# A nanobody against a Sulfitobacter HPt domain

The surface this nanobody covers, on an HPt domain-containing protein from Sulfitobacter, is almost entirely helical. It mixes nonpolar side chains, including a tryptophan, with small polar residues and several acidic ones.

Target sequence: MKRFTYELPGMSEIRTRFIDLLAERRERIASHTVAAWDAKNPADIKTNLAAAQATLHQIAGTAGSLGFGPLGDTARACEIRIIKHLEENDTTSLTCPGDLIVELDDFVAQCRTVSLPN

Starting nanobody: EVQLLESGGGLVQPGGSLRLSCAASGRTFSLSNMGWFRQAPGKGREFVATIILSSDRTYYGDSVKGRFTISRDNSKNTAYLQMNSLRAEDTAVYYCAARDPARPGYDRYGPEYYWGQGTQVTVSS

This is the structural model for those sequences.
């Protein structure tokens, strides 16, 4: 049986792949968020925040063009917050800001509520 | 919607303690976190503490870490902020905040929050 979509087939498939990747990416961000908060030393804080930033970058780069503008904007804001924090602090004195962690955790929750456009 | 009611503020001497409460009512089932921000006169809002309702994980602002403890009573949809070793710089209006991940939006503190009316905490030597 042939399946027909009510949208351009390429766009629907790209959105579906984005949502699939988003599931993996949100869990990666969540894992790095917990690891950054629980870290015992500044180098581990930096490593985990940088990994979260890289994953946020991937989401921010594609979400808007696929109809997930608010999600993309939030990802970009979180990314900028991490970049600024890492640039403003020497690795040896780096701390993990609690409000940044809450923002990342809330972004992960937002990712979980996202549904496919119909 | 969700409504947040703060209580427990007041006047205290440096080194003293206060306990703030925030009771959530309405459609609270889907809230992901509850916590506090504070705002001193002429300053922006500063993150104080939050508790993640699914895990009881807690997060604190750098200026209060080690002195403040956030907790909750799930049966009452209520969060508590135990503030110990209070200092003059802790003087502010304390706002309860809660997040529902199904609520769309964004503000400078992340996804858009429900906000309480605020309760005044004054630490005076």
């Amino acid at each position: 049986m042939k399946r027909f979509t009510y949208e351009l087939p390429g766009m629907s498939e790209i959105r579906t792949r984005f949502i699939d990747l988003l599931a993996e990416r949100r869990e990666r961000i969540a894992s790095h968020t917990v690891a950054a908060w629980d870290a015992k030393n500044p180098a581990d804080i930096k490593t985990n925040l940088a990994a979260a930033q890289a994953t946020l970058h991937q989401i921010a780069g594609t979400a808007g063009s696929l109809g997930f503008g608010p999600l993309g904007d939030t990802a970009r804001a979180c990314e900028i917050r991490i970049i600024k924090h890492l640039e403003e602090n020497d690795t040896t004195s780096l701390t993990c800001p609690g409000d940044l962690i809450v923002e990342l955790d809330d972004f992960v929750a937002q990712c979980r509520t996202v549904s496919l456009p119909n | 919607e969700v409504q947040l009611l703060e209580s427990g503020g007041g006047l205290v001497q440096p080194g003293g303690s206060l306990r703030l409460s925030c009771a959530a009512s309405g459609r609270t089932f889907s809230l992901s976190n509850m916590g506090w921000f504070r705002q001193a006169p002429g300053k922006g809002r500063e993150f104080v503490a939050t508790i993640i309702l699914s895990s009881d994980r807690t997060y604190y602002g750098d200026s209060v870490k080690g002195r403040f403890t956030i907790s909750r009573d799930n049966s009452k949809n209520t969060a508590y902020l135990q503030m110990n070793s209070l200092r003059a710089e802790d003087t502010a209006v304390y706002y309860c905040a809660a997040r529902d991940p199904a609520r769309p939006g964004y503000d400078r503190y992340g996804p858009e929050y429900y906000w309480g009316q605020g309760t005044q905490v004054t630490v005076s030597s």

All structures and outcomes here are computed, and none has been checked by experiment. Residues are numbered sequentially along each chain, not by an antibody scheme. Each round makes substitutions in the parent, the best design so far, and is judged against it. The first parent has no reliably predicted position on the target.

## Round 1: S55G

The S55G variant is predicted to perform worse than the parent. It removes a hydroxyl-bearing side chain from CDR2, the second binding loop. Neither design can be placed reliably, so contacts cannot explain the decline.

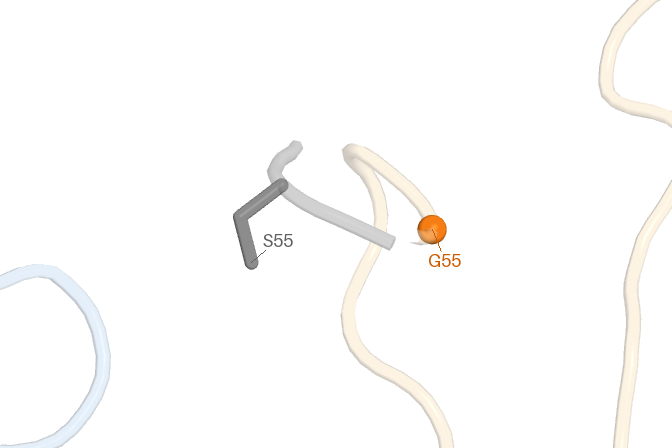
S55G, with no target residue near enough to draw; close-ups show old side chains in gray, new ones in orange and target residues in blue. Here and below, any dashes link polar atoms that lie close in one sampled model; the text follows the consensus of the predictions, so the two can differ.

## Round 2: R99N+A102R

R99N+A102R is predicted to weaken binding. The pair moves a positive charge along CDR3, the third binding loop. The binder's position remains uncertain, and this round cannot separate the two effects.

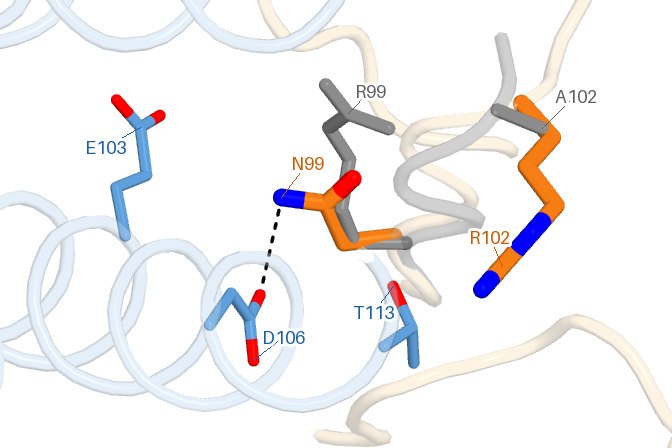
R99N+A102R near target Glu103, Asp106 and Thr113, with the parent overlaid on the variant's pose.

## Round 3: R99N

R99N alone produces looser predicted binding than the parent. Exchanging this CDR3 arginine for a shorter, neutral amide is therefore unfavorable by itself, although there is no dependable structure to show why.

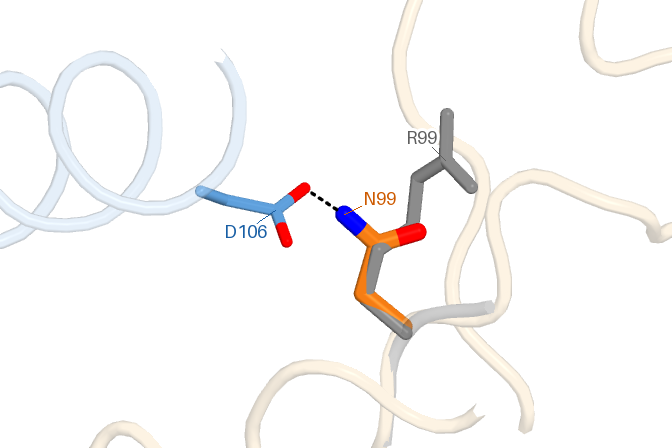
R99N beside target Asp106, with the parent overlaid on the variant's pose.

## Round 4: Y59F+P101G

For Y59F+P101G, the direction of predicted binding is downward. CDR2 loses a tyrosine hydroxyl, and CDR3 trades rigid proline for flexible glycine. With the pose still unresolved, neither can be singled out.

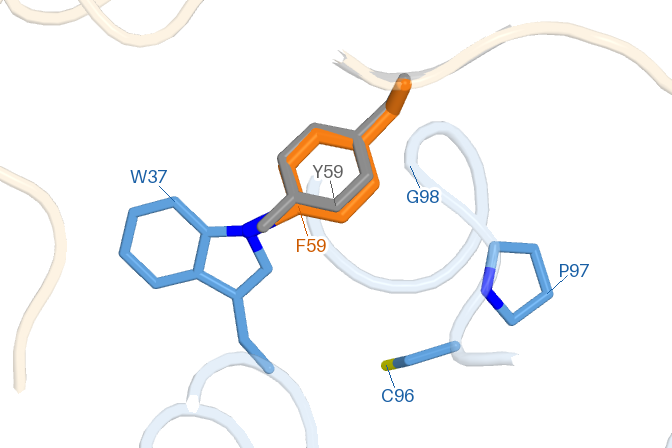
Y59F near target Trp37, Cys96, Pro97 and Gly98, with the parent overlaid on the variant's pose.

## Round 5: R57P+R108D

Introducing R57P+R108D lowers predicted affinity. CDR2 and CDR3 each lose an arginine, and the binder becomes more negative. That may suit an acidic surface poorly, but no trustworthy contacts support the idea.

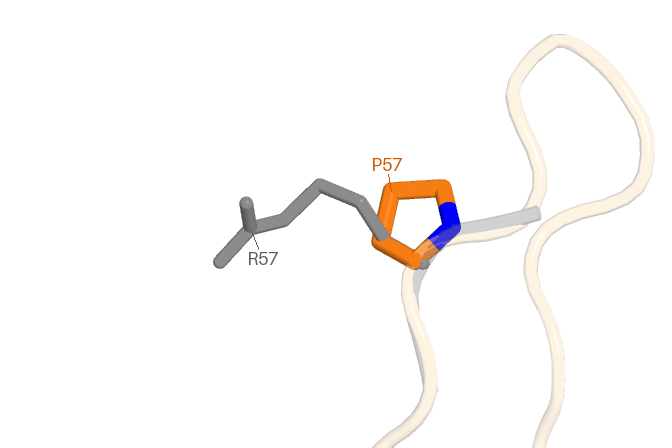
R57P, with the parent overlaid on the variant's pose and no target residue in range.

## Round 6: Y59E

The Y59E variant fares worse than the parent in the prediction. A carboxylate replaces an aromatic ring in CDR2, and the placement stays too uncertain to interpret. The starting design remains the parent.

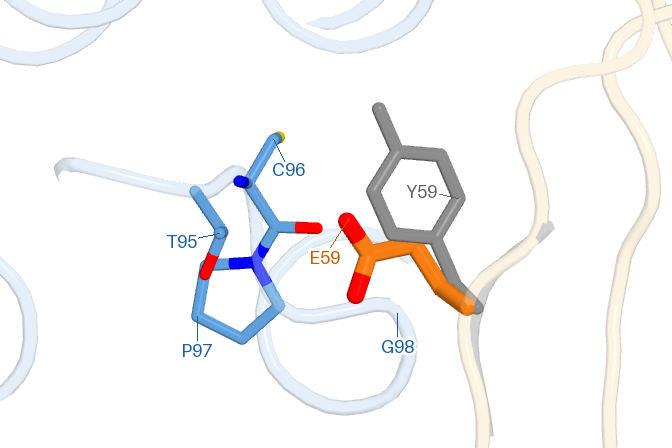
Y59E near target Thr95, Cys96, Pro97 and Gly98, with the parent overlaid on the variant's pose.

## Round 7: D56G

D56G is predicted to strengthen binding greatly, and it is carried forward. The nanobody now takes a well-defined position, yet its Gly56, in CDR2, makes no lasting contact with the target.

The benefit is presumably indirect. Glycine may permit a backbone turn that seats neighboring residues, or losing the aspartate may ease repulsion from the acidic surface. Glycine next door was unfavorable in round 1, so simply loosening this loop seems insufficient.

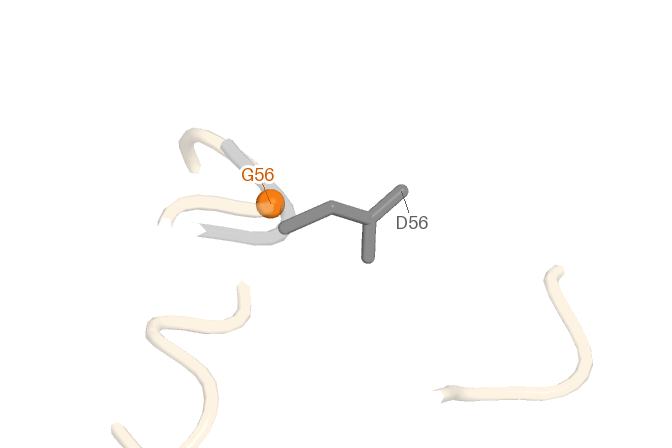
D56G, with no target residue close enough to show.

## Round 8: R99P

Compared with the new parent, R99P produces much looser predicted binding. Binder Arg99 lies against target Asp106 and forms a salt bridge with it, a pairing of opposite charges. With proline, the defined pose disappears. Proline cannot supply that charge and also constrains the backbone. Since asparagine was unfavorable here too, losing the arginine is the likely common cause.

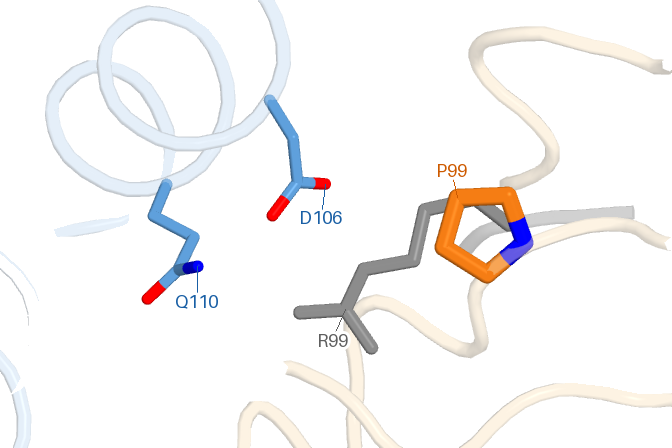
R99P beside target Asp106 and Gln110, with the variant overlaid on the parent's pose.

## Round 9: R57K

With R57K, predicted binding moves sharply downward. Binder Arg57 in CDR2 rests against target Val34, which lysine only grazes. Other contacts vanish too: binder Ile52 with target Asp105, binder Lys65 with target Trp37, and binder Tyr106 with target Thr74.

Both side chains are positive, so charge alone is not enough. Arginine's longer reach and flat guanidinium group may help hold the whole binder in register.

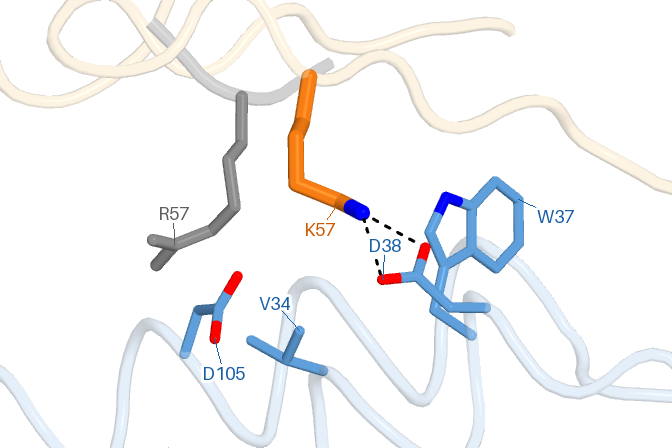
R57K with target Val34, Trp37, Asp38 and Asp105.

## Round 10: T50N+R99Y

Introducing T50N+R99Y greatly lowers expected affinity. In the parent, CDR2's Thr50 sits against target Val102, while Arg99 pairs with target Asp106. The variant cannot be placed reliably. Losing the salt bridge would fit round 8, though putting a more polar asparagine beside a valine may also contribute.

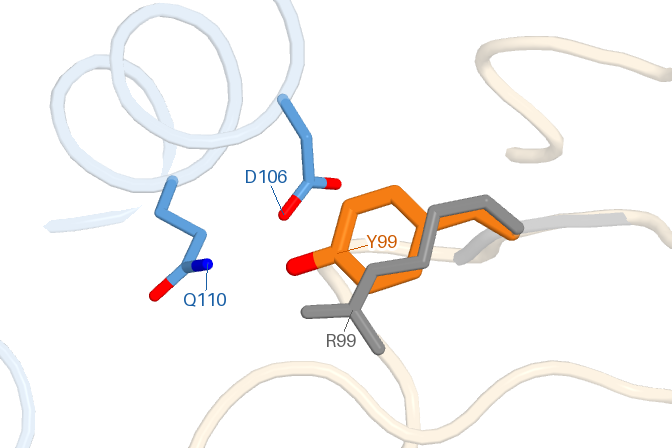
R99Y beside target Asp106 and Gln110, with the variant overlaid on the parent's pose.

## Round 11: S32K+Y59W

The S32K+Y59W variant is modelled as far worse than the parent. Binder Ser32, in CDR1, only brushes target Asp106 and Ala109, whereas binder Tyr59 nestles against the target's nonpolar Trp37, Ile101 and Val102. The variant has no settled pose. Both replacements are larger, so crowding at either site is plausible.

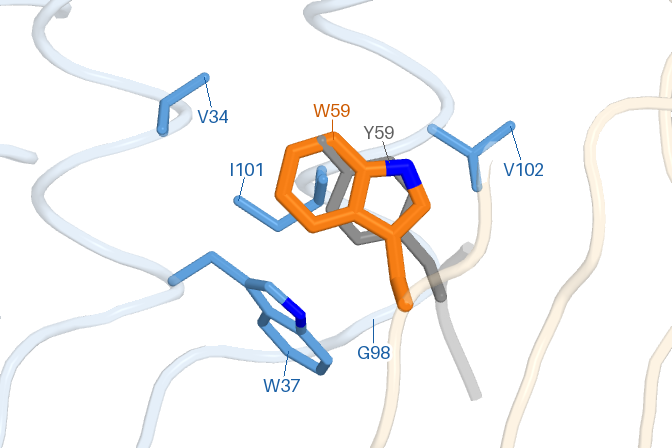
Y59W with target Val34, Trp37, Gly98, Ile101 and Val102.

## Round 12: R57F+Y106N

R57F+Y106N is predicted to weaken binding severely. The parent's Arg57 meets target Val34, and its CDR3 Tyr106 covers target Thr74 and Ala77. After the substitutions, the placement becomes uncertain. Asparagine lacks tyrosine's broad ring, and phenylalanine lacks arginine's charge and flexibility, so either could be responsible.

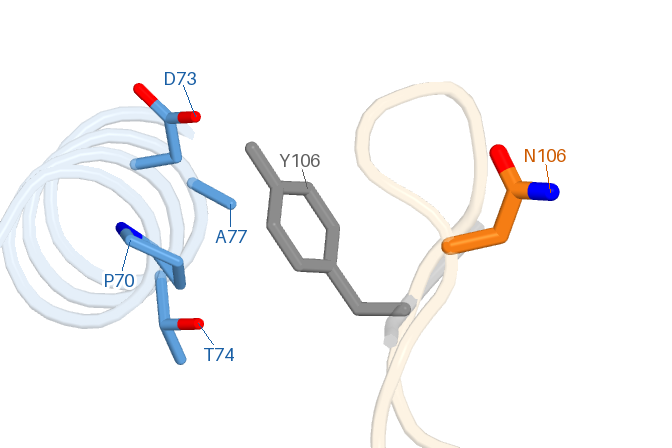
Y106N near target Pro70, Asp73, Thr74 and Ala77, with the variant overlaid on the parent's pose.

## Round 13: T50I+T58L

T50I+T58L produces much looser computed binding than the parent. Little changes locally in CDR2: Ile50 keeps the contact with target Val102, and Leu58 skims target Trp37 as the threonine did. Elsewhere, binder Tyr106 loses target Ala77. The added bulk may shift the binder, but the contacts do not explain so large a decline.

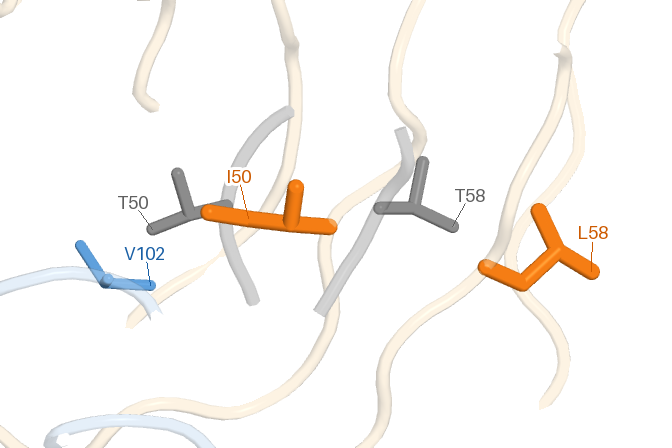
T50I+T58L with target Val102.

## Round 14: A102S+Y109P

For A102S+Y109P, predicted binding falls steeply. In the parent's CDR3, Ala102 makes only glancing contact with target Thr113, as Tyr109 does with target Glu103. Nevertheless, the variant loses its defined pose. Proline may distort the loop, although its effect is not isolated here.

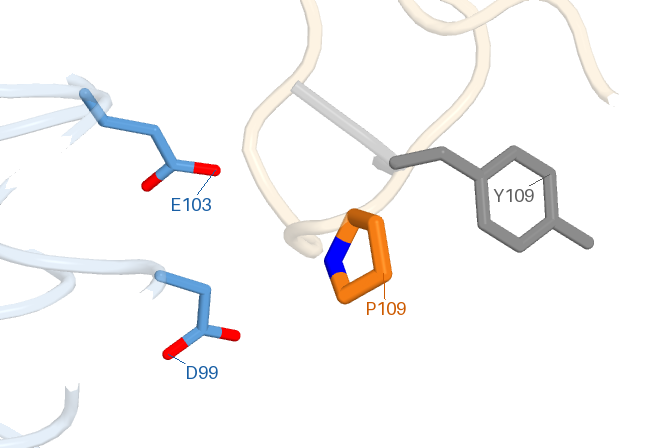
Y109P with target Asp99 and Glu103.

## Round 15: S32N+P104T

Introducing S32N+P104T raises predicted affinity, and both substitutions join D56G in the parent. Where binder Ser32 only brushed the surface, Asn32 hydrogen-bonds to target Asp105 and rests against target Ala109. In CDR3, Pro104 had no persistent partner, but Thr104 meets target Pro70. Binder Pro111 gives up its contact with target Asp106.

Asparagine reaches farther than serine and can donate a hydrogen bond to a carboxylate, while threonine offers a methyl group suited to a proline ring. Both gain contacts, so the credit belongs to the pair.

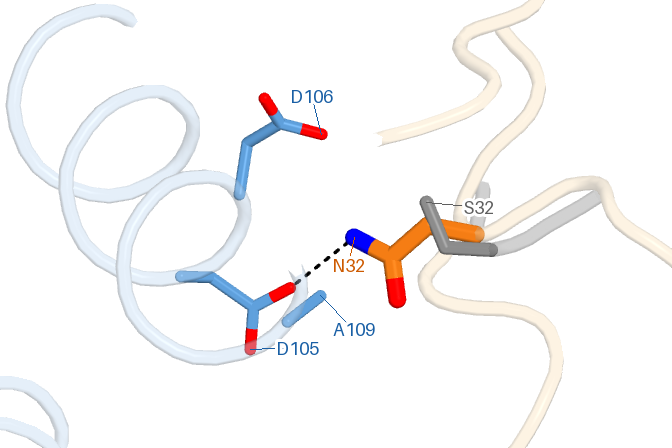
S32N with target Asp105, Asp106 and Ala109.

## Round 16: R108K

The R108K variant is predicted to perform on par with the parent, which is retained. Neither side chain at this CDR3 position engages the target consistently. That probably explains why an exchange so costly at binder position 57 is tolerated here.

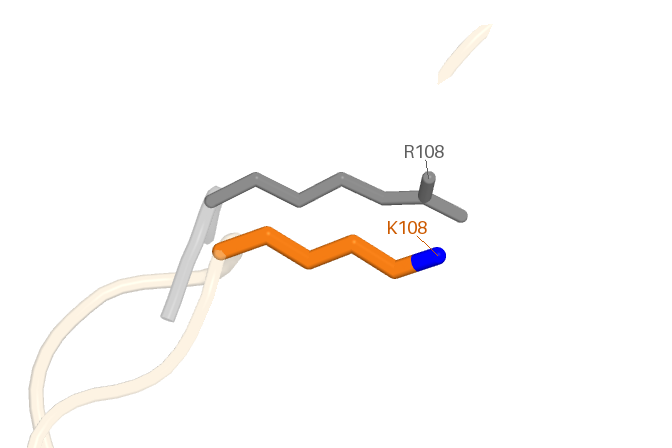
R108K, with no target residue within drawing range.

## What this target wants from a binder

The best design is S32N+D56G+P104T. It is predicted to bind far better than the starting nanobody, through a confidently modelled interface.

Final sequence: EVQLLESGGGLVQPGGSLRLSCAASGRTFSLNNMGWFRQAPGKGREFVATIILSSGRTYYGDSVKGRFTISRDNSKNTAYLQMNSLRAEDTAVYYCAARDPARTGYDRYGPEYYWGQGTQVTVSS

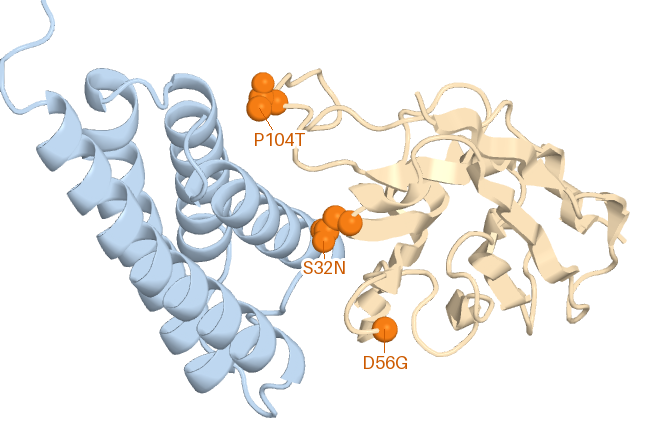
The final complex, with the target in pale blue, the binder in pale orange and side chains that differ from the start as orange spheres.

Over the target's nonpolar patch, the predictions favor close-fitting side chains. Binder Tyr59 covers target Trp37, Ile101 and Val102, and the binder's small Thr50 meets that same valine. The nanobody framework contributes too, with Phe47 against target Gly98, Asp99 and Val102, and Lys65 against target Trp37.

Opposite the acidic residues, they favor arginines and a hydrogen-bond donor. Binder Arg99 pairs with target Asp106, and binder Asn32 bonds to target Asp105. Binder Arg57 lies on target Val34 and, in the final model, forms a salt bridge with target Asp38.

Further packing comes from binder Ile52 on target Asp105 and from CDR3. That loop sets aromatic Tyr106 on target Thr74 and Ala77, Thr104 on target Pro70, Pro101 on target Ala109 and Gln110, and Pro111 on target Glu103.

The predictions also strongly favor glycine over aspartate at binder position 56, despite its lack of steady contact. They argue against replacing binder Arg99, or exchanging Arg57 even for lysine. Extra bulk at binder positions 50, 58 and 59, loss of the ring at 106 and proline at 109 also look best avoided, though that evidence comes only from paired substitutions.